# Mutating an antibody Fv against a bacterial 2-oxoglutarate dehydrogenase E1-like protein

Target sequence: MKVLSIIEPWATLIKEGKKVIETRSWKTSYRGELYIHASNKKIKRNDAHTSELLKLIPNVPMGYGNIICKCRLVDCVYMDQEFLDMIQKDKQEFLCGEYSLGRYAWILEDVEILEKPIPAKGHLNIWNYEVSE

Starting Fv, heavy and light variable domains: VH: DVQLQESGPSLVKPSQTLSLTCSVTGDSLRYGLLSWIRKFPGNRLEYMGYVFLFRSRNYNPSLKSRISITRDTSKNQYYLDLNSVTTEDTATYYCANYFLRYWGQGTLVTVSA VL: DIVLTQSPATLSVTPGNSVSLSCRASQSVGNRLHWYQQKSHESPRLLIKYASELMSGIPSRFRGRGRGTRFRLSINSVETEDFGMYFCQQFGGITLTFGGGTKLEIK

Computed backbone of the complex, before any changes:
């Protein structure tokens, strides 16, 4: 299983379909099935930006330390000025990511919530989770 | 380089749906961005709408619920549907990509009884 | 929606002379304005992006200026190949809109 660790609330925003673009400073050539892991880093509740994000997922518990959903990574797009001017017109998506020159937009499709979250330790980058029986 | 080509009927009757295809060949659409634009008699251009990142859609409010832009990923084709047309929808229709840098050649659609 | 008003509607010029075309926006668009040329029997061609950035392959006699609500396209020493329609287009608002166009014709 290919897995990407994301801090909350961004991991849960993906699970709930409120966020469909993951923003990163690095590009990837990987395409295909991707599992989303919610890292253990706790939400800073006294932050105004975090408060706005949480309004998109009211009453949804955070998935700390679990693989919570799967999706399909379909594209990785470089953020130049033209991209930034277009993405700004999608106010919800723009709120849900860090959009600045030189970063990358990872386009996610077909998000499916896992019926049973899978406890796992997070790792950097795209990492492999070994399925145990 | 990307190449764009519009196709569809040249004559449509009032109250029908105008349906056009944009065929995309060559390089991939930059930003998954495809726009539809039309040019009326008298040389006025109207921006109709776009698909961005292969999924996000934005339509000109004047066209409201009459317009739909869709894609078929298996054929690298994009579609324009404009419902309930009138003679005022007579125009040359273009598809375009990347901040309107690459344009199709355009297709004239006449709406008449 | 942001309305773009282009003036004059028609501009007659003798080749060799210089011209300036105006585009005014009903609301500020910053520098989010493009200029296009459309010659007879051709698709529109992007000349200038972001108000002033000349596209590759466009002659240096074309120059764009402006920001906010007032923009101009200048053509120094007009050549016979320059005649046709010129459009401004904004992408500062939610909806993208075109100006009504200026026809550049031989005097």
């Amino acid at each position: 299983m290919k897995v990407l660790s994301i801090i909350e609330p961004w991991a849960t925003l993906i699970k709930e379909g409120k966020k469909v673009i993951e923003t990163r400073s690095w590009k990837t050539s990987y395409r295909g099935e991707l599992y989303i892991h919610a890292s253990n880093k706790k939400i800073k509740r006294n932050d105004a930006h975090t408060s706005e994000l949480l309004k998109l997922i009211p009453n949804v518990p955070m998935g700390y330390g679990n693989i919570i959903c799967k999706c399909r990574l379909v594209d990785c797009v470089y953020m130049d000025q033209e991209f930034l001017d277009m993405i700004q017109k999608d106010k919800q998506e723009f709120l849900c990511g860090e959009y600045s020159l030189g970063r990358y937009a990872w386009i996610l499709e077909d998000v499916e919530i896992l019926e049973k979250p899978i406890p796992a330790k997070g790792h950097l980058n795209i990492w492999n989770y070994e399925v145990s029986e | 380089d990307v190449q764009l080509q519009e196709s569809g009927p040249s004559l449509v009757k009032p109250s029908q749906t105008l349906s056009l295809t944009c065929s995309v060949t060559g390089d991939s659409l930059r930003y998954g961005l495809l726009s539809w634009i039309r040019k009326f008699p008298g040389n006025r251009l109207e921006y109709m709408g776009y698909v961005f990142l292969f999924r996000s859609r934005n339509y000109n409010p004047s066209l409201k619920s009459r317009i739909s832009i869709t894609r078929d990923t298996s054929k690298n084709q994009y579609y324009l549907d404009l419902n309930s047309v009138t003679t005022e929808d007579t125009a040359t229709y273009y598809c375009a990509n990347y901040f309107l840098r690459y344009w199709g050649q355009g297709t004239l659609v006449t709406v008449s009884a | 929606d942001i309305v773009l008003t282009q003036s004059p509607a028609t501009l007659s010029v003798t080749p060799g002379n210089s011209v300036s075309l105006s585009c005014r926006a009903s609301q500020s668009v910053g520098n989010r304005l493009h200029w296009y040329q459309q010659k007879s029997h051709e698709s529109p061609r992007l000349l200038i992006k972001y108000a002033s950035e000349l596209m590759s392959g466009i002659p240096s006699r074309f120059r764009g200026r402006g920001r906010g609500t007032r923009f101009r396209l200048s053509i120094n020493s007009v050549e016979t190949e320059d005649f046709g329609m010129y459009f401004c287009q904004q992408f500062g608002g939610i909806t993208l809109t075109f100006g009504g166009g200026t026809k550049l014709e031989i005097k």

The site on the target, a bacterial 2-oxoglutarate dehydrogenase complex E1 component-like protein, centred on a helical stretch from Gln81 to Glu93 and its neighbouring strands and loops. It combined hydrophobic residues (Phe83, Met86, Ile87, Ile107) with acids (Asp80, Glu82, Asp85) and lysines (Lys89, Lys91).

All structures and binding effects described here were computed, and none was measured. Antibody residues are labelled heavy or light and numbered sequentially along each chain; residues without a chain label belong to the target.

## Aspartate in place of heavy Leu53

With aspartate in place of heavy Leu53, predicted binding was far weaker than in the starting design, which remained the running best. The leucine, in CDR-H2, had rested against Ile21, Phe83 and Ile107, whereas the mutant could not be placed on the target reliably. A carboxylate is costly to strip of water, and this nonpolar patch probably offered nothing in return.

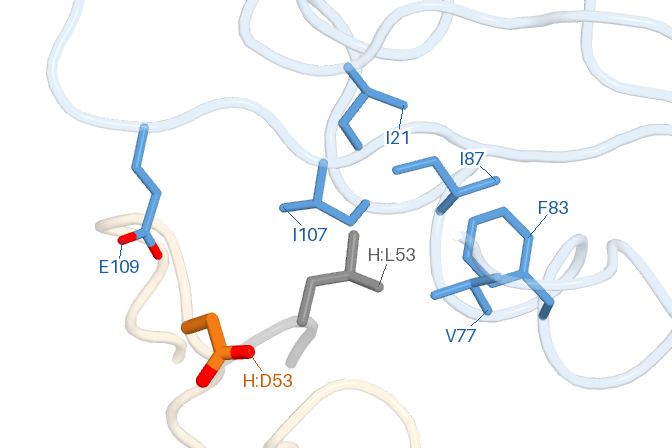
Aspartate in place of heavy Leu53, laid onto the earlier pose near Ile21, Phe83 and Ile107, with the old side chain gray, the new one orange and target residues blue. Throughout, dashed lines are the polar contacts of just the one model drawn; the discussion ignores those that don't recur across predictions.

## Threonine in place of heavy Phe54, leucine in place of heavy Tyr98

As a result of threonine in place of heavy Phe54 and leucine in place of heavy Tyr98, predicted affinity increased, and this mutant became the running best. The CDR-H2 phenylalanine had only grazed Asp75, while the compact threonine settled against Ile107 and Glu109. In CDR-H3, leucine gave up the tyrosine's hydrogen bond and packing with Glu82 and found no stable partner.

Elsewhere, heavy Leu33 reached Met86 and heavy Arg55 hydrogen-bonded to the backbone of Gly17 and Lys18, although heavy Tyr31 lost packing. A better-seated CDR-H2 may explain the gain, but neither mutation was tested alone.

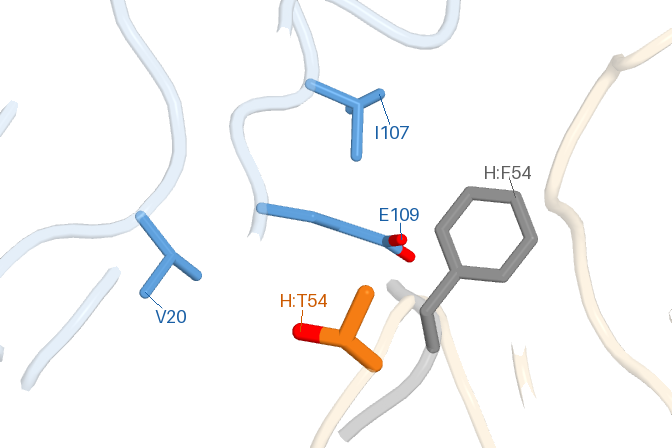
Threonine in place of heavy Phe54 near Val20, Ile107 and Glu109, with the old binder laid onto the new pose.

## Valine in place of heavy Phe52, asparagine in place of light Arg32

The next mutant carried valine in place of heavy Phe52 and asparagine in place of light Arg32. The predicted outcome was a decline in binding, and both were discarded. The CDR-H2 ring had spanned Phe83, Met86 and Ile87, of which valine reached only Met86. In CDR-L1, neutral asparagine could not reproduce the arginine's salt bridge to Asp85. The pose also shifted, bringing heavy Arg30 close to the like-charged Arg72. Either mutation could have been responsible.

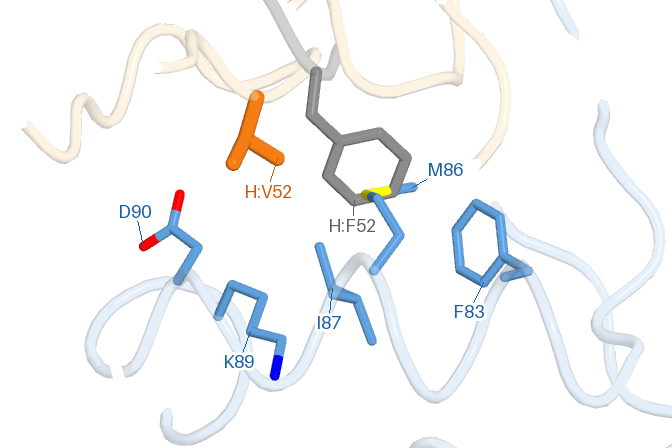
Valine in place of heavy Phe52, with Phe83, Met86 and Ile87.

## Tyrosine in place of light Gly93

With tyrosine in place of light Gly93, the running best was matched in predicted binding and stayed in place. Both residues hydrogen-bonded to Lys89 through the CDR-L3 backbone. Such a bond needs no particular side chain, which probably explains why the ring made little difference.

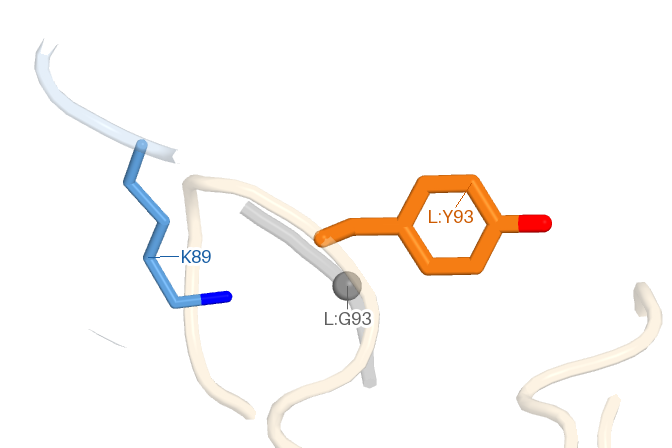
Tyrosine in place of light Gly93, beside Lys89.

## Lysine in place of heavy Tyr31

Lysine in place of heavy Tyr31 was predicted to leave binding about unchanged and was not kept. At this stage the CDR-H1 tyrosine lay against Val74, and the lysine lay against Asp75 and Val77 instead. Its long aliphatic stem apparently exchanged one modest contact for another.

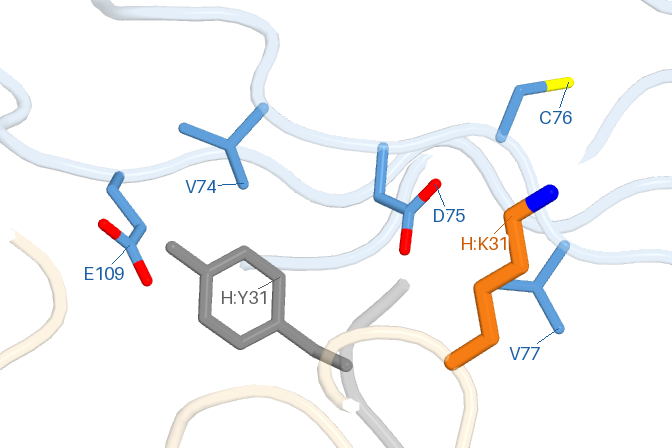
Lysine in place of heavy Tyr31, near Val74, Asp75 and Val77.

## Aspartate in place of light Ile94

In the mutant with aspartate in place of light Ile94, modelled binding was stronger than in the running best, which it replaced. The CDR-L3 isoleucine had merely brushed Lys89, whereas aspartate formed a salt bridge with Lys91. An acid plausibly suited this lysine-rich edge of the site.

Across the interface, heavy Arg30 gained a salt bridge to Glu82 and heavy Tyr31 regained Val77 and Phe83, while heavy Arg55 lost its bonds to Lys18 and Glu93. The benefit may therefore have been partly indirect.

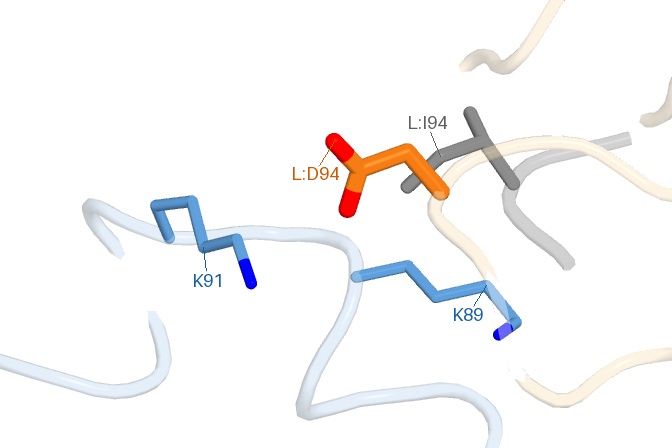
Aspartate in place of light Ile94, with Lys89 and Lys91.

## Leucine in place of light Gly92

With leucine in place of light Gly92, predicted affinity held, and the glycine was retained. A marginal contact between this CDR-L3 position and Lys89 became a backbone hydrogen bond, and heavy Arg55 recovered Lys18 and Glu93. However, the salt bridges of heavy Arg30 and light Asp94 disappeared, so gains and losses seem to have cancelled.

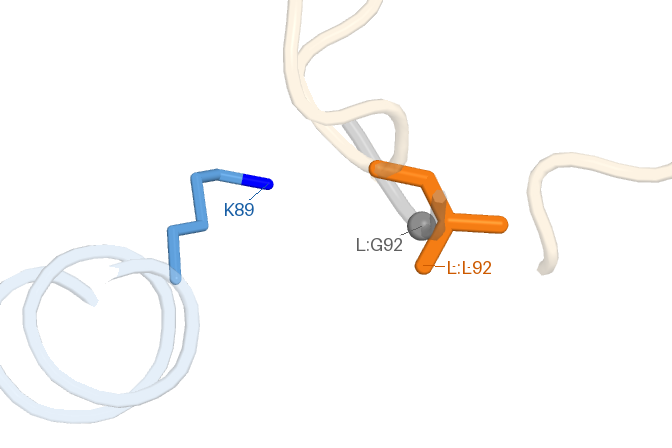
Leucine in place of light Gly92, beside Lys89.

## Threonine in place of heavy Phe52

Threonine was put in place of heavy Phe52. The predicted outcome was essentially no change in binding, and the mutation was not carried forward. Threonine abandoned Phe83, Met86 and Ile87 and hydrogen-bonded to Asp90 in a shifted pose. Heavy Arg30 traded Asp80 and Glu82 for a salt bridge to Glu109, heavy Tyr31 moved onto Met86, and heavy Leu33 met Lys89. This alternative arrangement apparently compensated for the missing ring.

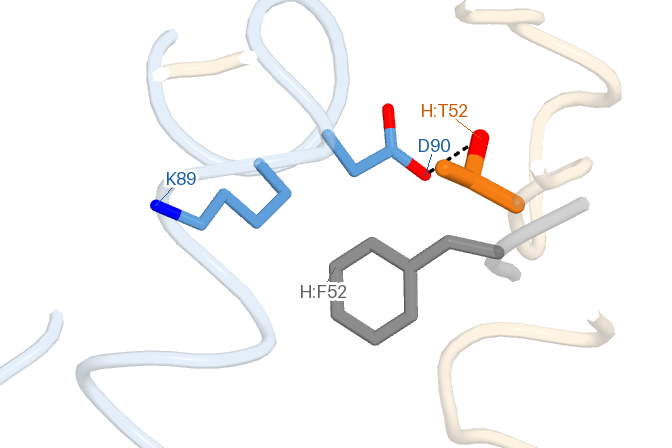
Threonine in place of heavy Phe52 near Lys89 and Asp90, with the old binder laid onto the new pose.

## Lysine in place of heavy Arg101

With lysine in place of heavy Arg101, the running best was outperformed in predicted binding, and the mutant succeeded it. Neither residue at this CDR-H3 position touched the target consistently. Heavy Arg55 regained its salt bridge to Glu93, but the contacts did not reveal how this conservative exchange helped.

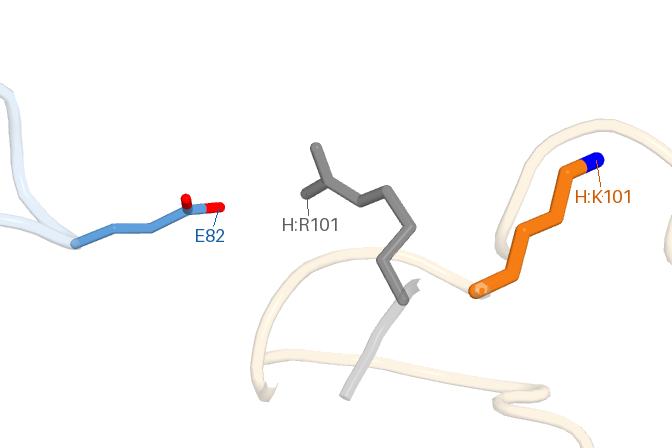
Lysine in place of heavy Arg101, shown with Glu82.

## Threonine in place of heavy Phe52, alongside heavy Lys101

Threonine in place of heavy Phe52, tried on the new running best, was predicted to weaken binding and was set aside. Again the pose shifted, threonine turned to Asp90, and heavy Arg30 left Asp80 and Glu82. This time the arginine only lay against Val74, without the bridge to Glu109. Compensation for the ring thus seemed unreliable, and the same mutation now also faced a higher bar.

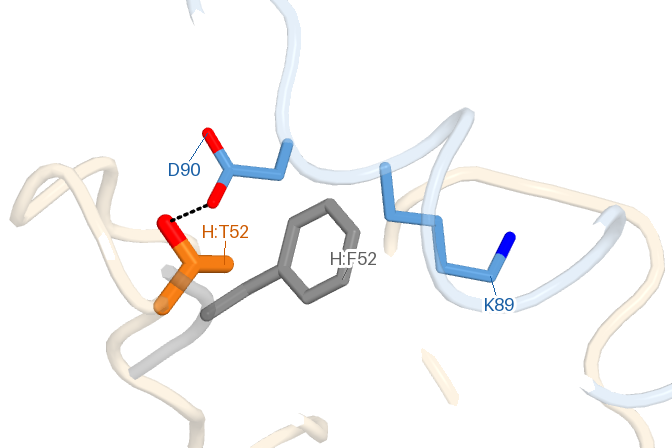
Threonine in place of heavy Phe52 near Lys89 and Asp90, with the old binder laid onto the new pose.

## Histidine in place of heavy Tyr31

In the mutant with histidine in place of heavy Tyr31, computed binding was far weaker than in the running best, so tyrosine stayed. By now it lay against Val77 and Phe83 and hydrogen-bonded to Asp80, while the shorter histidine scarcely reached Val77. The salt bridges of heavy Arg30 and light Asp94 were also lost. Lysine had been tolerated when the tyrosine was less engaged, suggesting that this position mattered more once the ring was seated.

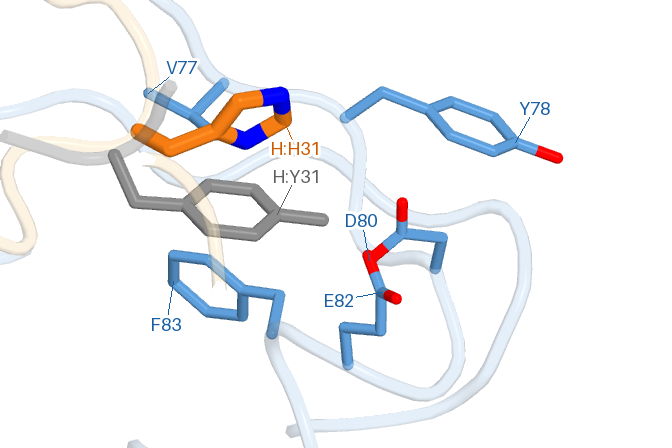
Histidine in place of heavy Tyr31, with Val77, Asp80 and Phe83.

## Isoleucine in place of heavy Tyr31, phenylalanine in place of light Tyr50

As a result of isoleucine in place of heavy Tyr31 and phenylalanine in place of light Tyr50, predicted affinity fell sharply, and neither was kept. Isoleucine made no lasting contact. In CDR-L2, phenylalanine still lay against Gln81 and Glu82 but, lacking a hydroxyl, lost the hydrogen bond to Asp85. Heavy Leu53 and Thr54 also lost packing. The histidine result suggested that removing heavy Tyr31 could have sufficed, so the cost of the light mutation remained unknown.

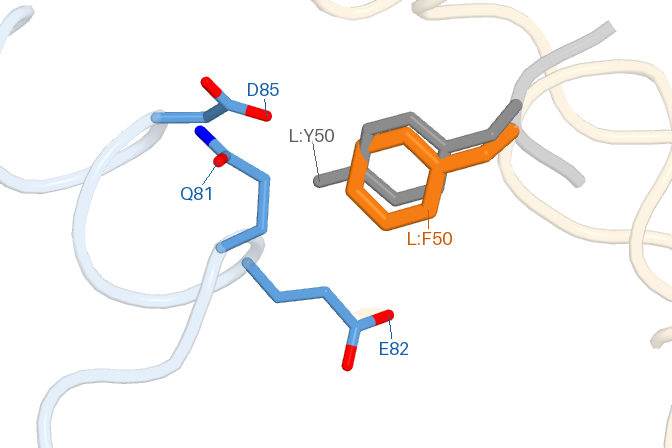
Phenylalanine in place of light Tyr50, with Gln81, Glu82 and Asp85.

## Threonine in place of light Asp94

Threonine was put in place of light Asp94. The predicted outcome was a decline in binding, and aspartate was retained. The salt bridge to Lys91 gave way to a glancing contact with Lys89, much as with the original isoleucine, and heavy Tyr31 slid toward Val74 and Asp75. Both neutral residues fared worse than aspartate, pointing to charge as the useful property.

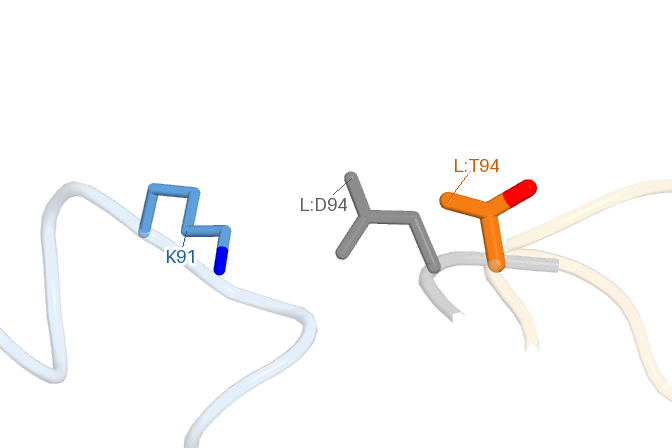
Threonine in place of light Asp94, near Lys91.

## Arginine in place of heavy Phe99

With arginine in place of heavy Phe99, the running best remained the better predicted binder and was kept. The CDR-H3 ring had lain against Glu82 and Met86. Arginine left Met86 and formed salt bridges with Asp80 and Glu82, but heavy Arg30 and light Lys49 lost their bridges to Glu82, and heavy Tyr31 its bond to Asp80. The new charge probably displaced existing partners while sacrificing hydrophobic contact.

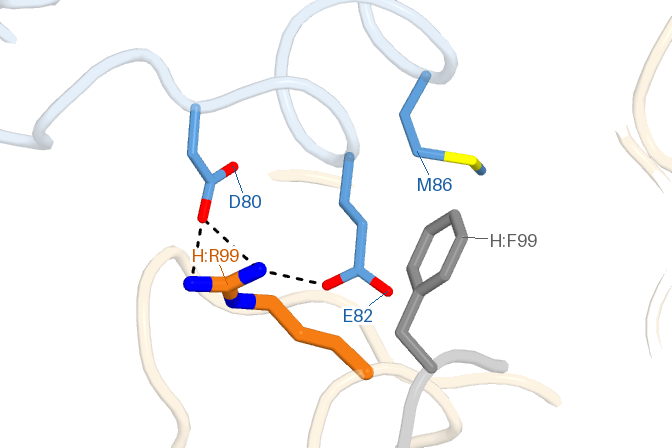
Arginine in place of heavy Phe99, with Asp80, Glu82 and Met86.

## The final design and the target's preferences

The best design carried heavy Thr54, Leu98 and Lys101 and light Asp94. It was predicted to bind far better than the starting Fv, with a confidently modelled interface in which heavy Leu98 now lay against Met86.

Final sequence: VH: DVQLQESGPSLVKPSQTLSLTCSVTGDSLRYGLLSWIRKFPGNRLEYMGYVFLTRSRNYNPSLKSRISITRDTSKNQYYLDLNSVTTEDTATYYCANLFLKYWGQGTLVTVSA VL: DIVLTQSPATLSVTPGNSVSLSCRASQSVGNRLHWYQQKSHESPRLLIKYASELMSGIPSRFRGRGRGTRFRLSINSVETEDFGMYFCQQFGGDTLTFGGGTKLEIK

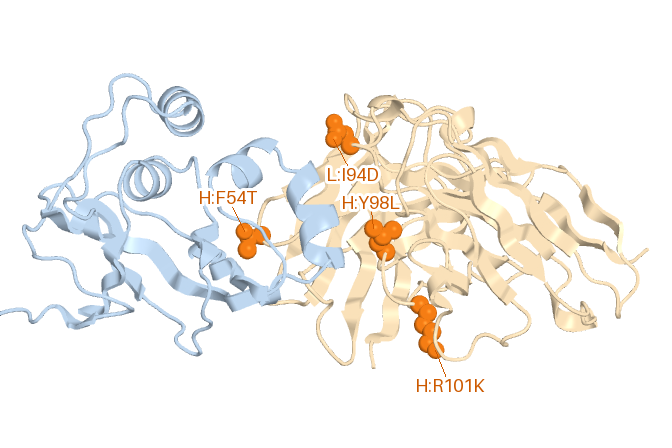
The final complex, with the target pale blue, the binder pale orange and the side chains that differ from the start as orange spheres.

The predictions favored a hydrophobic centre, with heavy Phe52, Leu53 and Phe99 covering Phe83, Met86, Ile87 and Ile107, and tyrosine at heavy 31 combining ring packing with a hydrogen bond to Asp80. Around it they favored complementary charges: light Asp94 for Lys91 and, less directly tested, heavy Arg30 and light Arg32 and Lys49 for Asp80, Glu82 and Asp85. Heavy Thr54 and Leu98 were favored as a pair, and heavy Lys101 for reasons that remained unclear. Light positions 92 and 93 accepted larger side chains without predicted benefit.

The predictions argued against an acid at heavy 53, smaller residues at heavy 52, histidine at heavy 31, a neutral residue at light 94, and an added positive charge at heavy 99, where the nearby acids already had partners.